Target, peptidylprolyl isomerase: MGVNVQHHEEGTGAQPTPGQTVTIDYTGYLKDESKPDNKGNKFDSSIGRGDFVTKIGVGQVIKGWDEGVVQMKVGGKATLEISSDYGYGARGFPGHIPPNSDLIFDVHLKNVQ

Starting nanobody, numbered sequentially along the chain: QVQLQESGGGLVQPGGSLRLSCAASGFIFRPLLMYWVRQAPGEGREWVSVISWDDGSTYYADSVKGRFTIARDNVKNTLYLLMDSLKSDDTAVYYCAAVPHLVYSEDRSFHWGQGTQVTVSS

The predicted pose of the binder on its target:
């Protein structure tokens, strides 16, 4: 339930607090336990579109990000495993993300301001 | 400022065809997803079709599958909906919607156009 943060590289920089602006490079997958690392179909990525910039911890992004990213430090890389109720819930994104999808995000926290 | 403006609606007979256009401007990034969504009188909004920026993949609601085609022109920043074999229950206001990033919370996910009316009647 919620978000599980698996750190691959623990950053040495600042840890975000709610209300701060983070800069993140990410790739999101539907969770599929039949696949390596539980990574099913890719549904979104910042790669090729520029780094994603958002306020964190204040409800501007899905709950799994708000709670997961604040556990990281700048320079860090982690995988966030996010239950559907911390993601897109029963709505999903029609035609793109099915209802009640669990999510896997690879996240590189590049900056906090 | 993000702006989406639909055009191409009108009155058409059953079995007819229309092409809707949605001009997009003001995005810093190209949106990840572009949707067509329709709303019949007195009803909620019903998604119709989506196209993904990343790989160009498309999906359609069952009610329009095989009859409608979503397409985009990235040079003109224009989304299209080609509608064939139109039926009276396709009558609705058709909206273009953009999703810049999926990670935004629900209330920040969609940017909407003003809509264009499609009426299918004898």
């Amino acid at each position: 339930m919620g978000v599980n943060v698996q750190h691959h590289e623990e950053g040495t920089g600042a840890q975000p607090t709610p209300g701060q602006t983070v800069t993140i490079d990410y790739t999101g997958y539907l969770k599929d336990e039949s696949k390596p690392d539980n990574k099913g179909n890719k549904f979104d990525s910042s790669i090729g579109r520029g780094d994603f910039v958002t306020k964190i911890g204040v409800g501007q992004v899905i709950k799994g990000w708000d709670e997961g990213v604040v556990q990281m430090k700048v320079g860090g890389k982690a995988t966030l495993e996010i239950s559907s109720d911390y993601g897109y819930g029963a709505r999903g994104f029609p035609g793109h993300i099915p209802p009640n999808s669990d999510l896997i995000f690879d996240v590189h926290l590049k900056n906090v301001q | 400022q993000v702006q989406l403006q639909e055009s191409g609606g009108g009155l058409v007979q059953p079995g007819g065809s229309l092409r809707l256009s949605c001009a997009a401007s003001g995005f810093i990034f190209r949106p990840l997803l572009m949707y067509w969504v329709r709303q019949a009188p007195g009803e909620g909004r019903e998604w119709v079709s989506v196209i993904s920026w990343d790989d160009g993949s498309t999906y359609y609601a069952d009610s329009v599958k095989g009859r409608f085609t979503i397409a985009r022109d990235n040079v003109k920043n224009t989304l299209y909906l080609l509608m064939d074999s139109l039926k009276s229950d396709d009558t609705a206001v058709y909206y273009c919607a953009a999703v810049p990033h999926l990670v935004y919370s629900e209330d920040r996910s969609f940017h909407w156009g003003q809509g264009t009316q499609v009426t299918v009647s004898s």

All structures and binding effects here, however plausible, are computed predictions and have not been measured.

## Round 1

In the binder's CDR3 loop, the backbone of Pro100 hydrogen-bonds to target Arg49, and Tyr104 rests against target Phe52. What happens with p.Pro100Ala and p.Tyr104Val together?

Result: Predicted binding is essentially unchanged, and the starting sequence remains the working design. Ala100 keeps the backbone bond and Val104 still meets target Phe52, which may explain the tolerance, although the pair does not reveal what either substitution does alone.

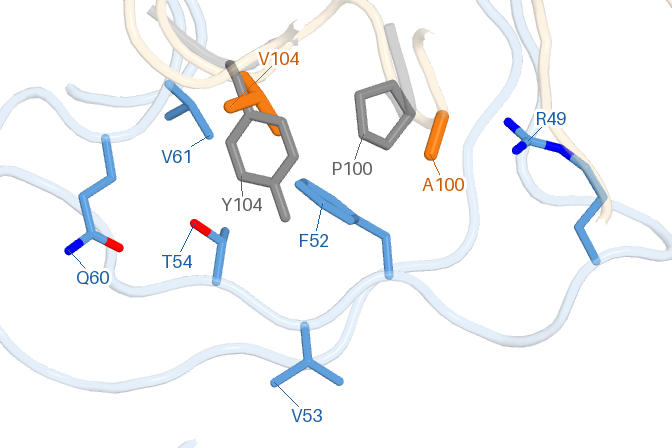
Substitutions p.Pro100Ala and p.Tyr104Val near target Arg49 and Phe52, with old side chains gray, new ones orange and target residues blue. The close-ups each come from a single predicted structure, whose polar contacts are dashed; the description keeps to bonds found in a majority of the models.

## Round 2

In CDR3, Leu102 nestles among target Phe43, Asp44, Phe93 and Ile97, while Glu106 forms a salt bridge with target Arg91. How do p.Leu102His and p.Glu106Arg fare?

Result: The pair is predicted to be severely damaging. His102 adds contacts with target Tyr88 and His96, including a hydrogen bond to the latter, but Arg106 replaces the salt bridge with two neighboring positive charges. Repulsion, a polar ring in a largely hydrophobic pocket, or both could be responsible.

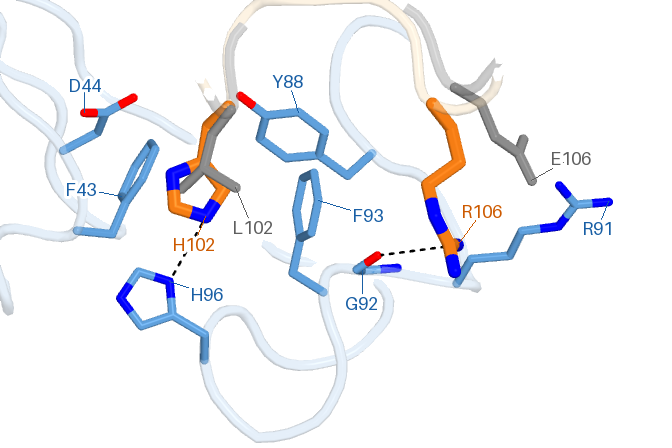
Substitutions p.Leu102His and p.Glu106Arg with target Phe43, Asp44, Arg91 and His96.

## Round 3

Binder Tyr104 lies against Phe52, on a target strand. What does p.Tyr104Ala do?

Result: The variant is predicted to bind more weakly. Ala104 no longer reaches target Phe52 and only grazes target Gln60 and Val61. A methyl group probably covers too little of this hydrophobic surface.

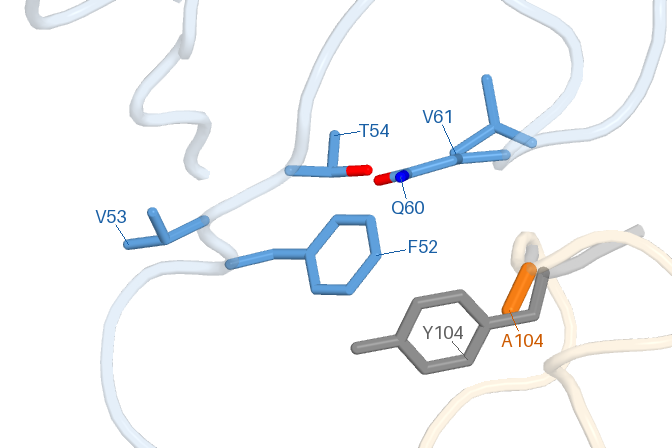
Substitution p.Tyr104Ala beside target Phe52, Gln60 and Val61.

## Round 4

Ser52, in the binder's CDR2, has no consistent contact with the target. What follows from p.Ser52Arg?

Result: Predicted binding is improved, and Arg52 enters the working design. It reaches His96 in a target loop, while binder Val50 loses touch with target Gly95. A polar side chain larger than serine may suit this spot, but the comparison does not establish the new contact as the cause.

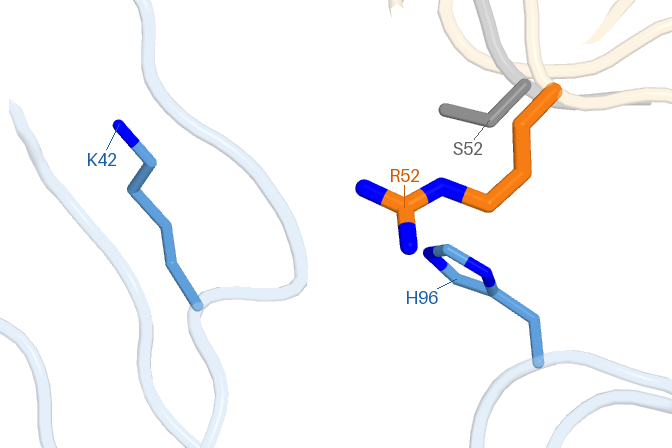
Substitution p.Ser52Arg with target Lys42 and His96.

## Round 5

Binder Tyr104 now touches target Phe52 and makes a backbone hydrogen bond to target Tyr88. How does p.Tyr104Ile compare?

Result: It comes out behind in the prediction. Ile104 keeps the Phe52 contact but loses the backbone bond, and binder Arg52, Leu102 and Val103 each lose some packing. Hydrophobicity alone seems insufficient; a shorter, branched side chain may seat the loop differently.

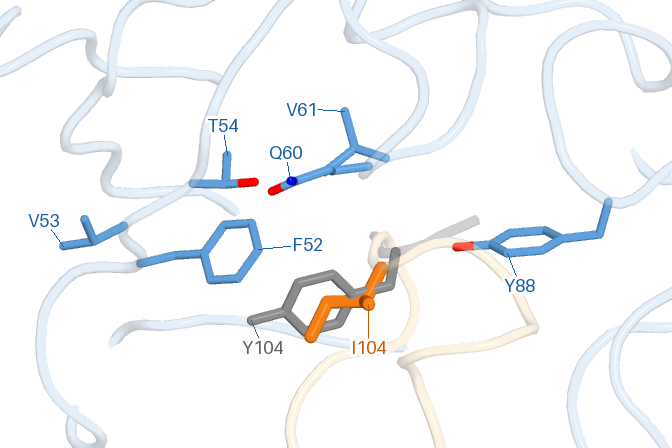
Substitution p.Tyr104Ile near target Phe52 and Tyr88.

## Round 6

Phe110, late in CDR3, leans on target Phe93. What is the effect of p.Phe110Tyr?

Result: The substitution is predicted to be advantageous and is carried forward. Tyr110 meets the same target ring and gains no new partner, so the contacts do not explain the improvement. Chemically, tyrosine preserves the aromatic face while making its tip more polar.

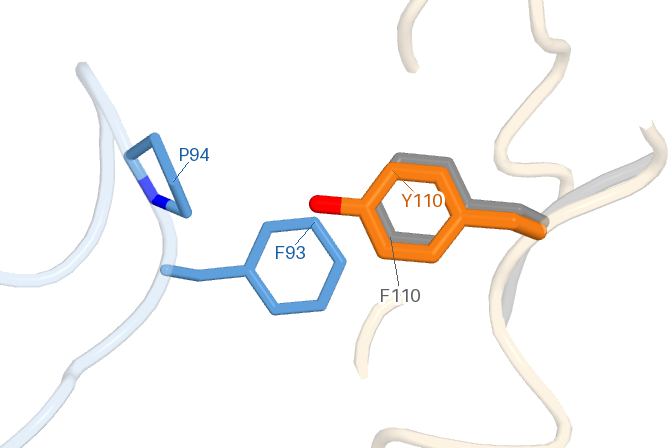
Substitution p.Phe110Tyr beside target Phe93 and Pro94.

## Round 7

In CDR3, His101 hydrogen-bonds to target Tyr26 and Arg49 and touches target Phe52, while Ser105 bonds to the target backbone at Gly59 and Gln60. What do p.His101Phe and p.Ser105Leu do together?

Result: They are predicted to destabilize the complex greatly. Both new residues sit against much the same neighbors, but the side-chain hydrogen bonds disappear, and binder Arg52 loses its hold on target His96. Leaving polar partners unsatisfied is a plausible cost, though it cannot be assigned to either substitution.

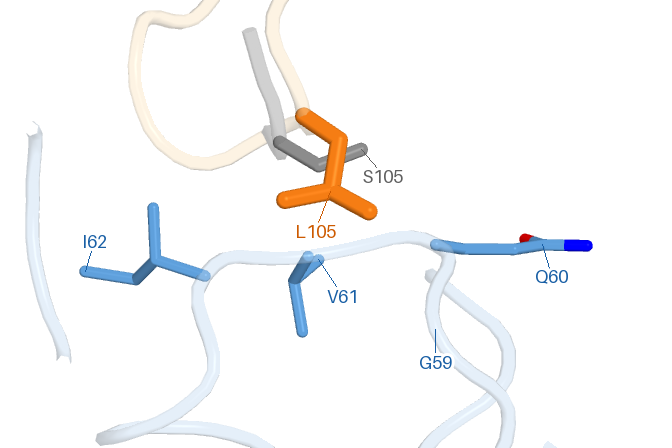
Substitution p.Ser105Leu with target Gly59, Gln60, Val61 and Ile62.

## Round 8

The backbone of CDR1 residue Arg30 hydrogen-bonds to target Arg49, and CDR3 residue Val99 contacts target Phe93. How does the design respond to p.Arg30Thr with p.Val99Leu?

Result: Predicted binding is sharply reduced. Thr30 only brushes target Arg49. Leu99 still meets target Phe93, but binder Leu33 loses that ring, and binder Leu102 and Tyr104 also give up contacts. The larger leucine may displace its neighbors, or the loss of Arg30 may matter; the pair leaves this open.

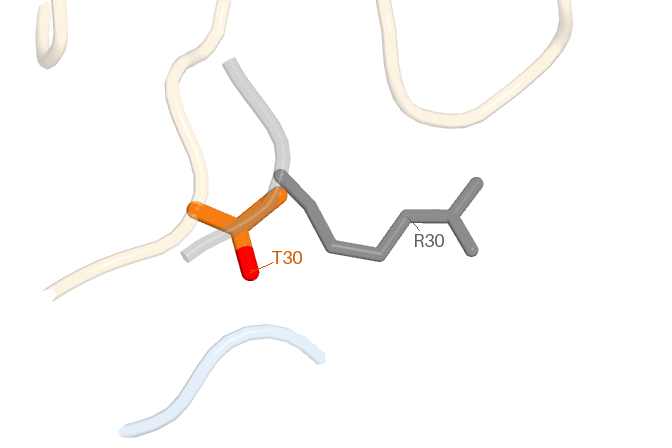
Substitution p.Arg30Thr, with no target residue near enough to be drawn.

## Round 9

Binder Leu102 sits among target Phe43, Asp44, Phe93 and Ile97, and binder Ser105 hydrogen-bonds to target Gly59 and Gln60. What comes of p.Leu102Val with p.Ser105Pro?

Result: This variant is predicted to bind more tightly, and both substitutions join the working design. Val102 trades target Ile97 for Tyr88 and His96. Pro105 gives up the serine's hydrogen bonds and settles against target Val61, as does binder Tyr104. Proline may stiffen the loop in a useful shape, and valine may fit the pocket better, but neither can be credited separately.

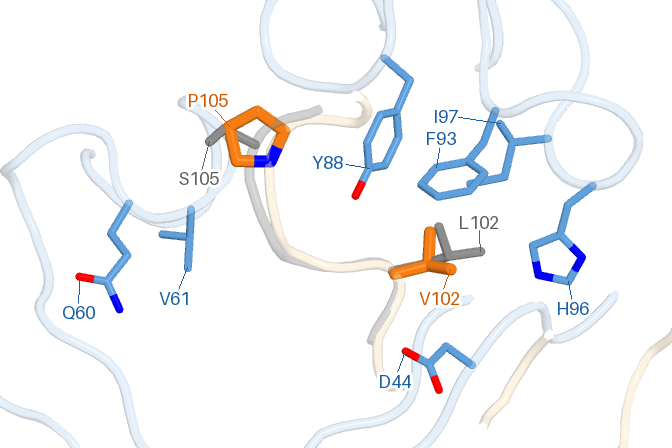
Substitutions p.Leu102Val and p.Ser105Pro among target Asp44, Val61, Tyr88, Phe93 and His96.

## Round 10

Tyr59 in CDR2 covers target Gly95, while binder Val102 contacts target Phe43, Asp44, Tyr88, Phe93 and His96. What happens with p.Tyr59Glu and p.Val102Tyr?

Result: The pair comes out far behind in the prediction. Glu59 still touches target Gly95. Tyr102 reaches target Ile97 and gains hydrogen bonds to target Tyr88 and His96, but loses the backbone bond to target Asp44. The large ring may crowd the pocket despite its added contacts, although the new charge at binder position 59 could also contribute.

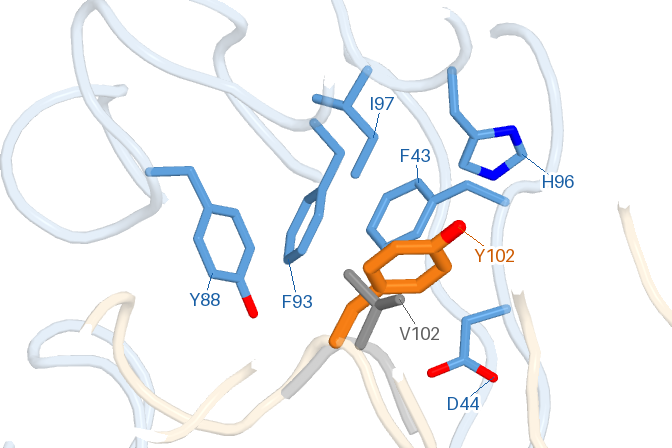
Substitution p.Val102Tyr among target Phe43, Asp44, Tyr88, His96 and Ile97.

## Round 11

Binder Arg52 lies along target His96 and now hydrogen-bonds to the backbone of target Lys42. How does p.Arg52Tyr fare?

Result: It is predicted to be highly damaging. Tyr52 touches and hydrogen-bonds to target His96 but has no bond to Lys42. Binder Leu33, Tyr35 and Val50 lose packing against target Phe93, Pro94 and Gly95, respectively, suggesting that the rigid ring disturbs the fit of this whole target loop.

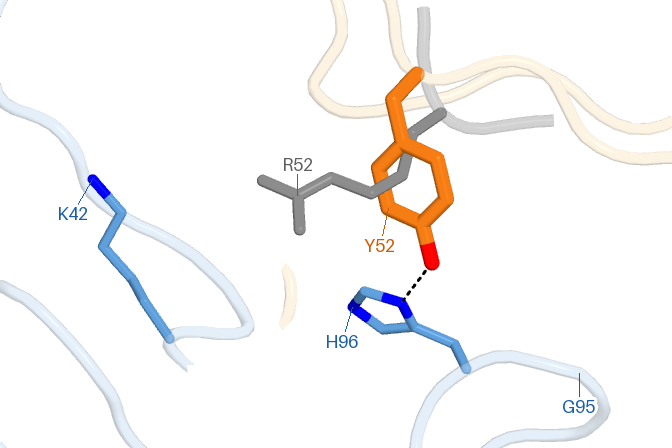
Substitution p.Arg52Tyr near target Lys42, Gly95 and His96.

## Round 12

Leu33 in CDR1 touches target Phe93 and His96. What does exchanging it for its isomer, p.Leu33Ile, do?

Result: The variant is predicted to bind much more weakly. Ile33 keeps both partners, and binder Val102 merely shifts from target His96 to Ile97, so the contacts do not account for so large an effect. Branching closer to the backbone may fit poorly here.

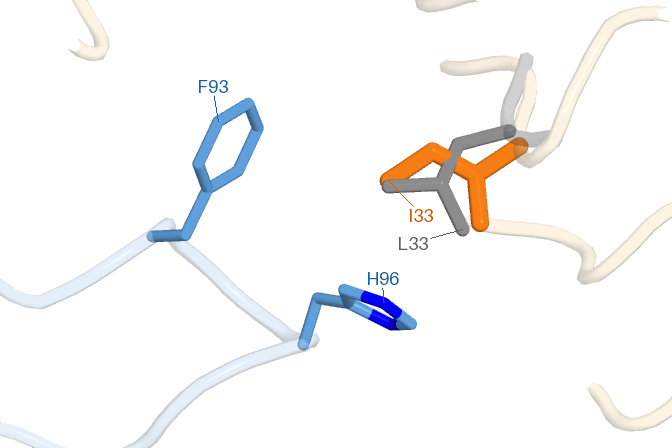
Substitution p.Leu33Ile beside target Phe93 and His96.

## Round 13

Binder Tyr104 spans target Phe52 and Val61, with its backbone bonded to target Tyr88. What is the effect of p.Tyr104Arg?

Result: The substitution is predicted to be tolerated, with no clear gain, so the working design keeps tyrosine. Arg104 preserves the Phe52 contact and the backbone bond, and exchanges Val61 for hydrogen bonds to target Thr54 and the backbone of target Gln60. Its long aliphatic stem probably stands in for the ring while its tip finds polar partners.

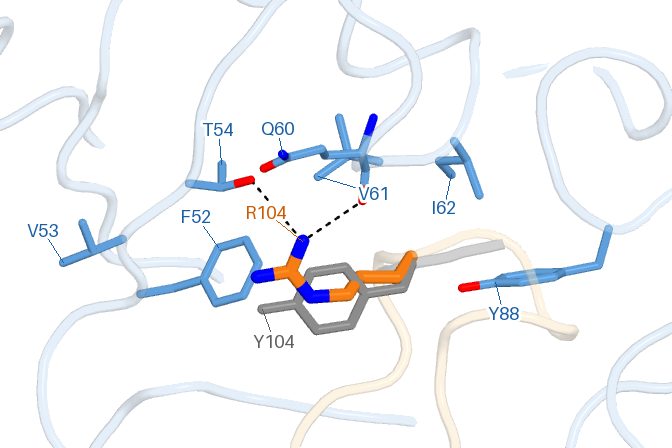
Substitution p.Tyr104Arg with target Phe52, Thr54, Gln60 and Tyr88.

## Round 14

Binder Arg52 links the backbone of target Lys42 with target His96. What follows from p.Arg52Asn?

Result: Predicted binding is about the same, and arginine stays. Asn52 loses the Lys42 bond and scarcely reaches His96, so neither interaction appears essential. The contacts alone therefore do not explain why arginine outperforms serine in round 4.

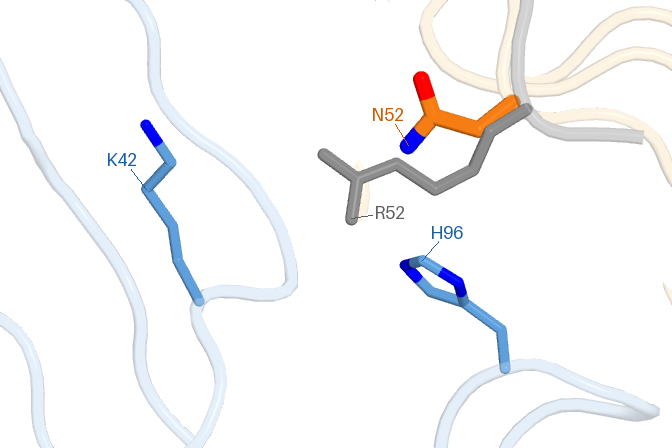
Substitution p.Arg52Asn near target Lys42 and His96.

## Round 15

Tyr35 in CDR1 presses against target Phe93 and Pro94 and hydrogen-bonds to the backbone of that proline. How does p.Tyr35Leu compare?

Result: It is predicted to destabilize the complex severely. Leu35 makes no lasting contact with the target, and several contacts rearrange elsewhere. Leucine lacks both the reach of the ring and its hydroxyl, so the likely cost is losing the packing and the hydrogen bond at once.

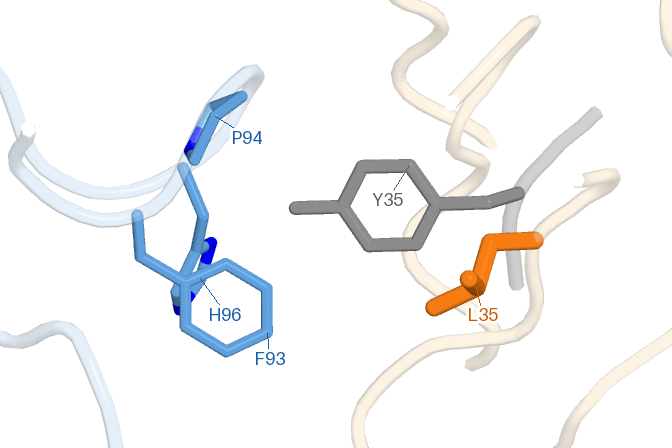
Substitution p.Tyr35Leu with target Phe93, Pro94 and His96.

## Round 16

Binder Tyr59 rests on target Gly95. What happens with p.Tyr59Ser?

Result: The two designs come out level in the prediction, and Tyr59 is retained. Ser59 still touches target Gly95, with no changes elsewhere, so the ring seems dispensable. This does not settle whether the glutamate of round 10 would be tolerated.

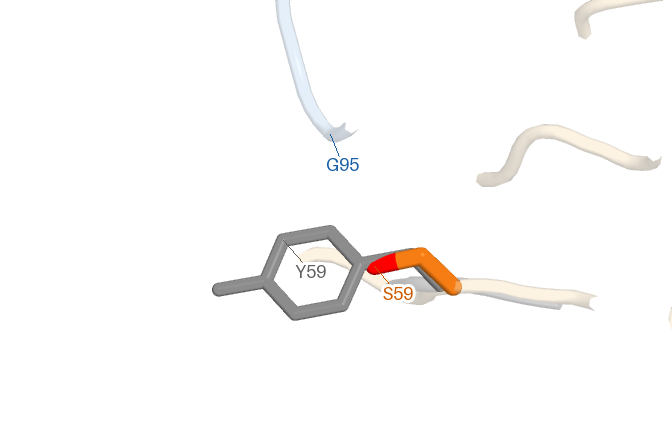
Substitution p.Tyr59Ser beside target Gly95.

## Round 17

Binder Tyr104 still contacts target Phe52 and Val61 and bonds through its backbone to target Tyr88. What does p.Tyr104Val do on its own?

Result: Predicted binding is reduced. Of those partners Val104 keeps only Phe52, and binder Val103 and Glu106 also lose interactions with target Tyr88. A short side chain probably supports the loop less well. The neutral outcome in round 1 involves an earlier design and a second substitution, either of which might account for the difference.

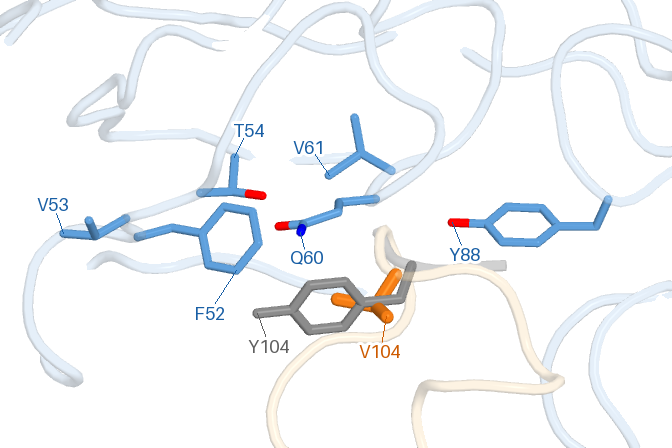
Substitution p.Tyr104Val near target Phe52, Val61 and Tyr88.

## Round 18

Binder His101 hydrogen-bonds to target Tyr26 and Arg49 and lies against target Phe52. How does the design respond to p.His101Gly?

Result: The substitution is predicted to be very damaging. Gly101 makes only glancing contact with target Tyr26, Asp44 and Arg49, and binder Val102 and Tyr104 lose some packing. Removing the hydrogen bonds is a likely cause, consistent with round 7, and glycine may also loosen the loop.

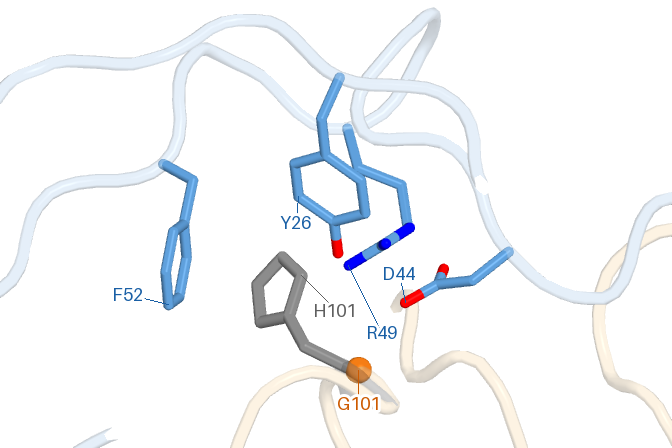
Substitution p.His101Gly with target Tyr26, Asp44, Arg49 and Phe52.

## The final design

The best design is the working design from round 9, carrying p.Ser52Arg, p.Leu102Val, p.Ser105Pro and p.Phe110Tyr. It comes out far ahead of the starting nanobody in the prediction.

Final sequence: QVQLQESGGGLVQPGGSLRLSCAASGFIFRPLLMYWVRQAPGEGREWVSVIRWDDGSTYYADSVKGRFTIARDNVKNTLYLLMDSLKSDDTAVYYCAAVPHVVYPEDRSYHWGQGTQVTVSS

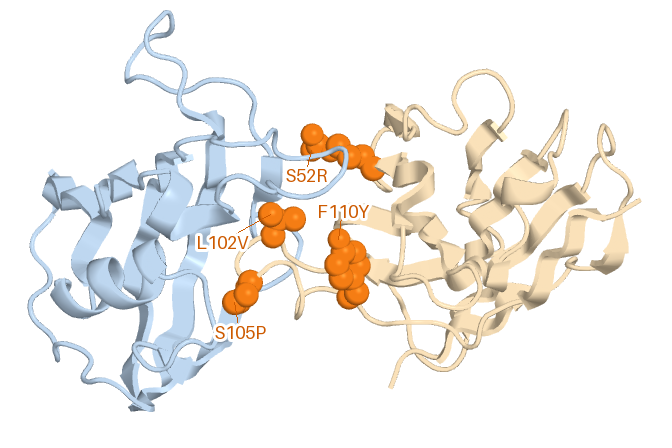
The whole final complex, with the target pale blue, the binder pale orange and side chains that differ from the start as orange spheres.

## What this target wants

The predictions favor a CDR3 that fills the target's aromatic pocket while satisfying nearby polar groups. On the binder, that means hydrogen-bonding histidine at 101, compact aliphatic residues at 102 and 103, and a long side chain, tyrosine or arginine, at 104. Val102 and Pro105 are favored as a pair, while the case for Val103 rests on its modelled contacts alone.

The target loop from Arg91 to His96 forms the other main surface. Here the predictions favor binder Leu33, Tyr35 and Tyr110, and the best design keeps Glu106 opposite target Arg91. Binder position 52 accepts arginine or asparagine, and 59 accepts tyrosine or serine.

The predictions argue against removing the binder's side chain at 101, placing short aliphatic residues at 104, or using isoleucine at 33, leucine at 35 or tyrosine at 52. Rings at 102, a positive charge at 106, Phe101 with Leu105, and Thr30 with Leu99 also look unfavorable, though that evidence comes only from paired substitutions.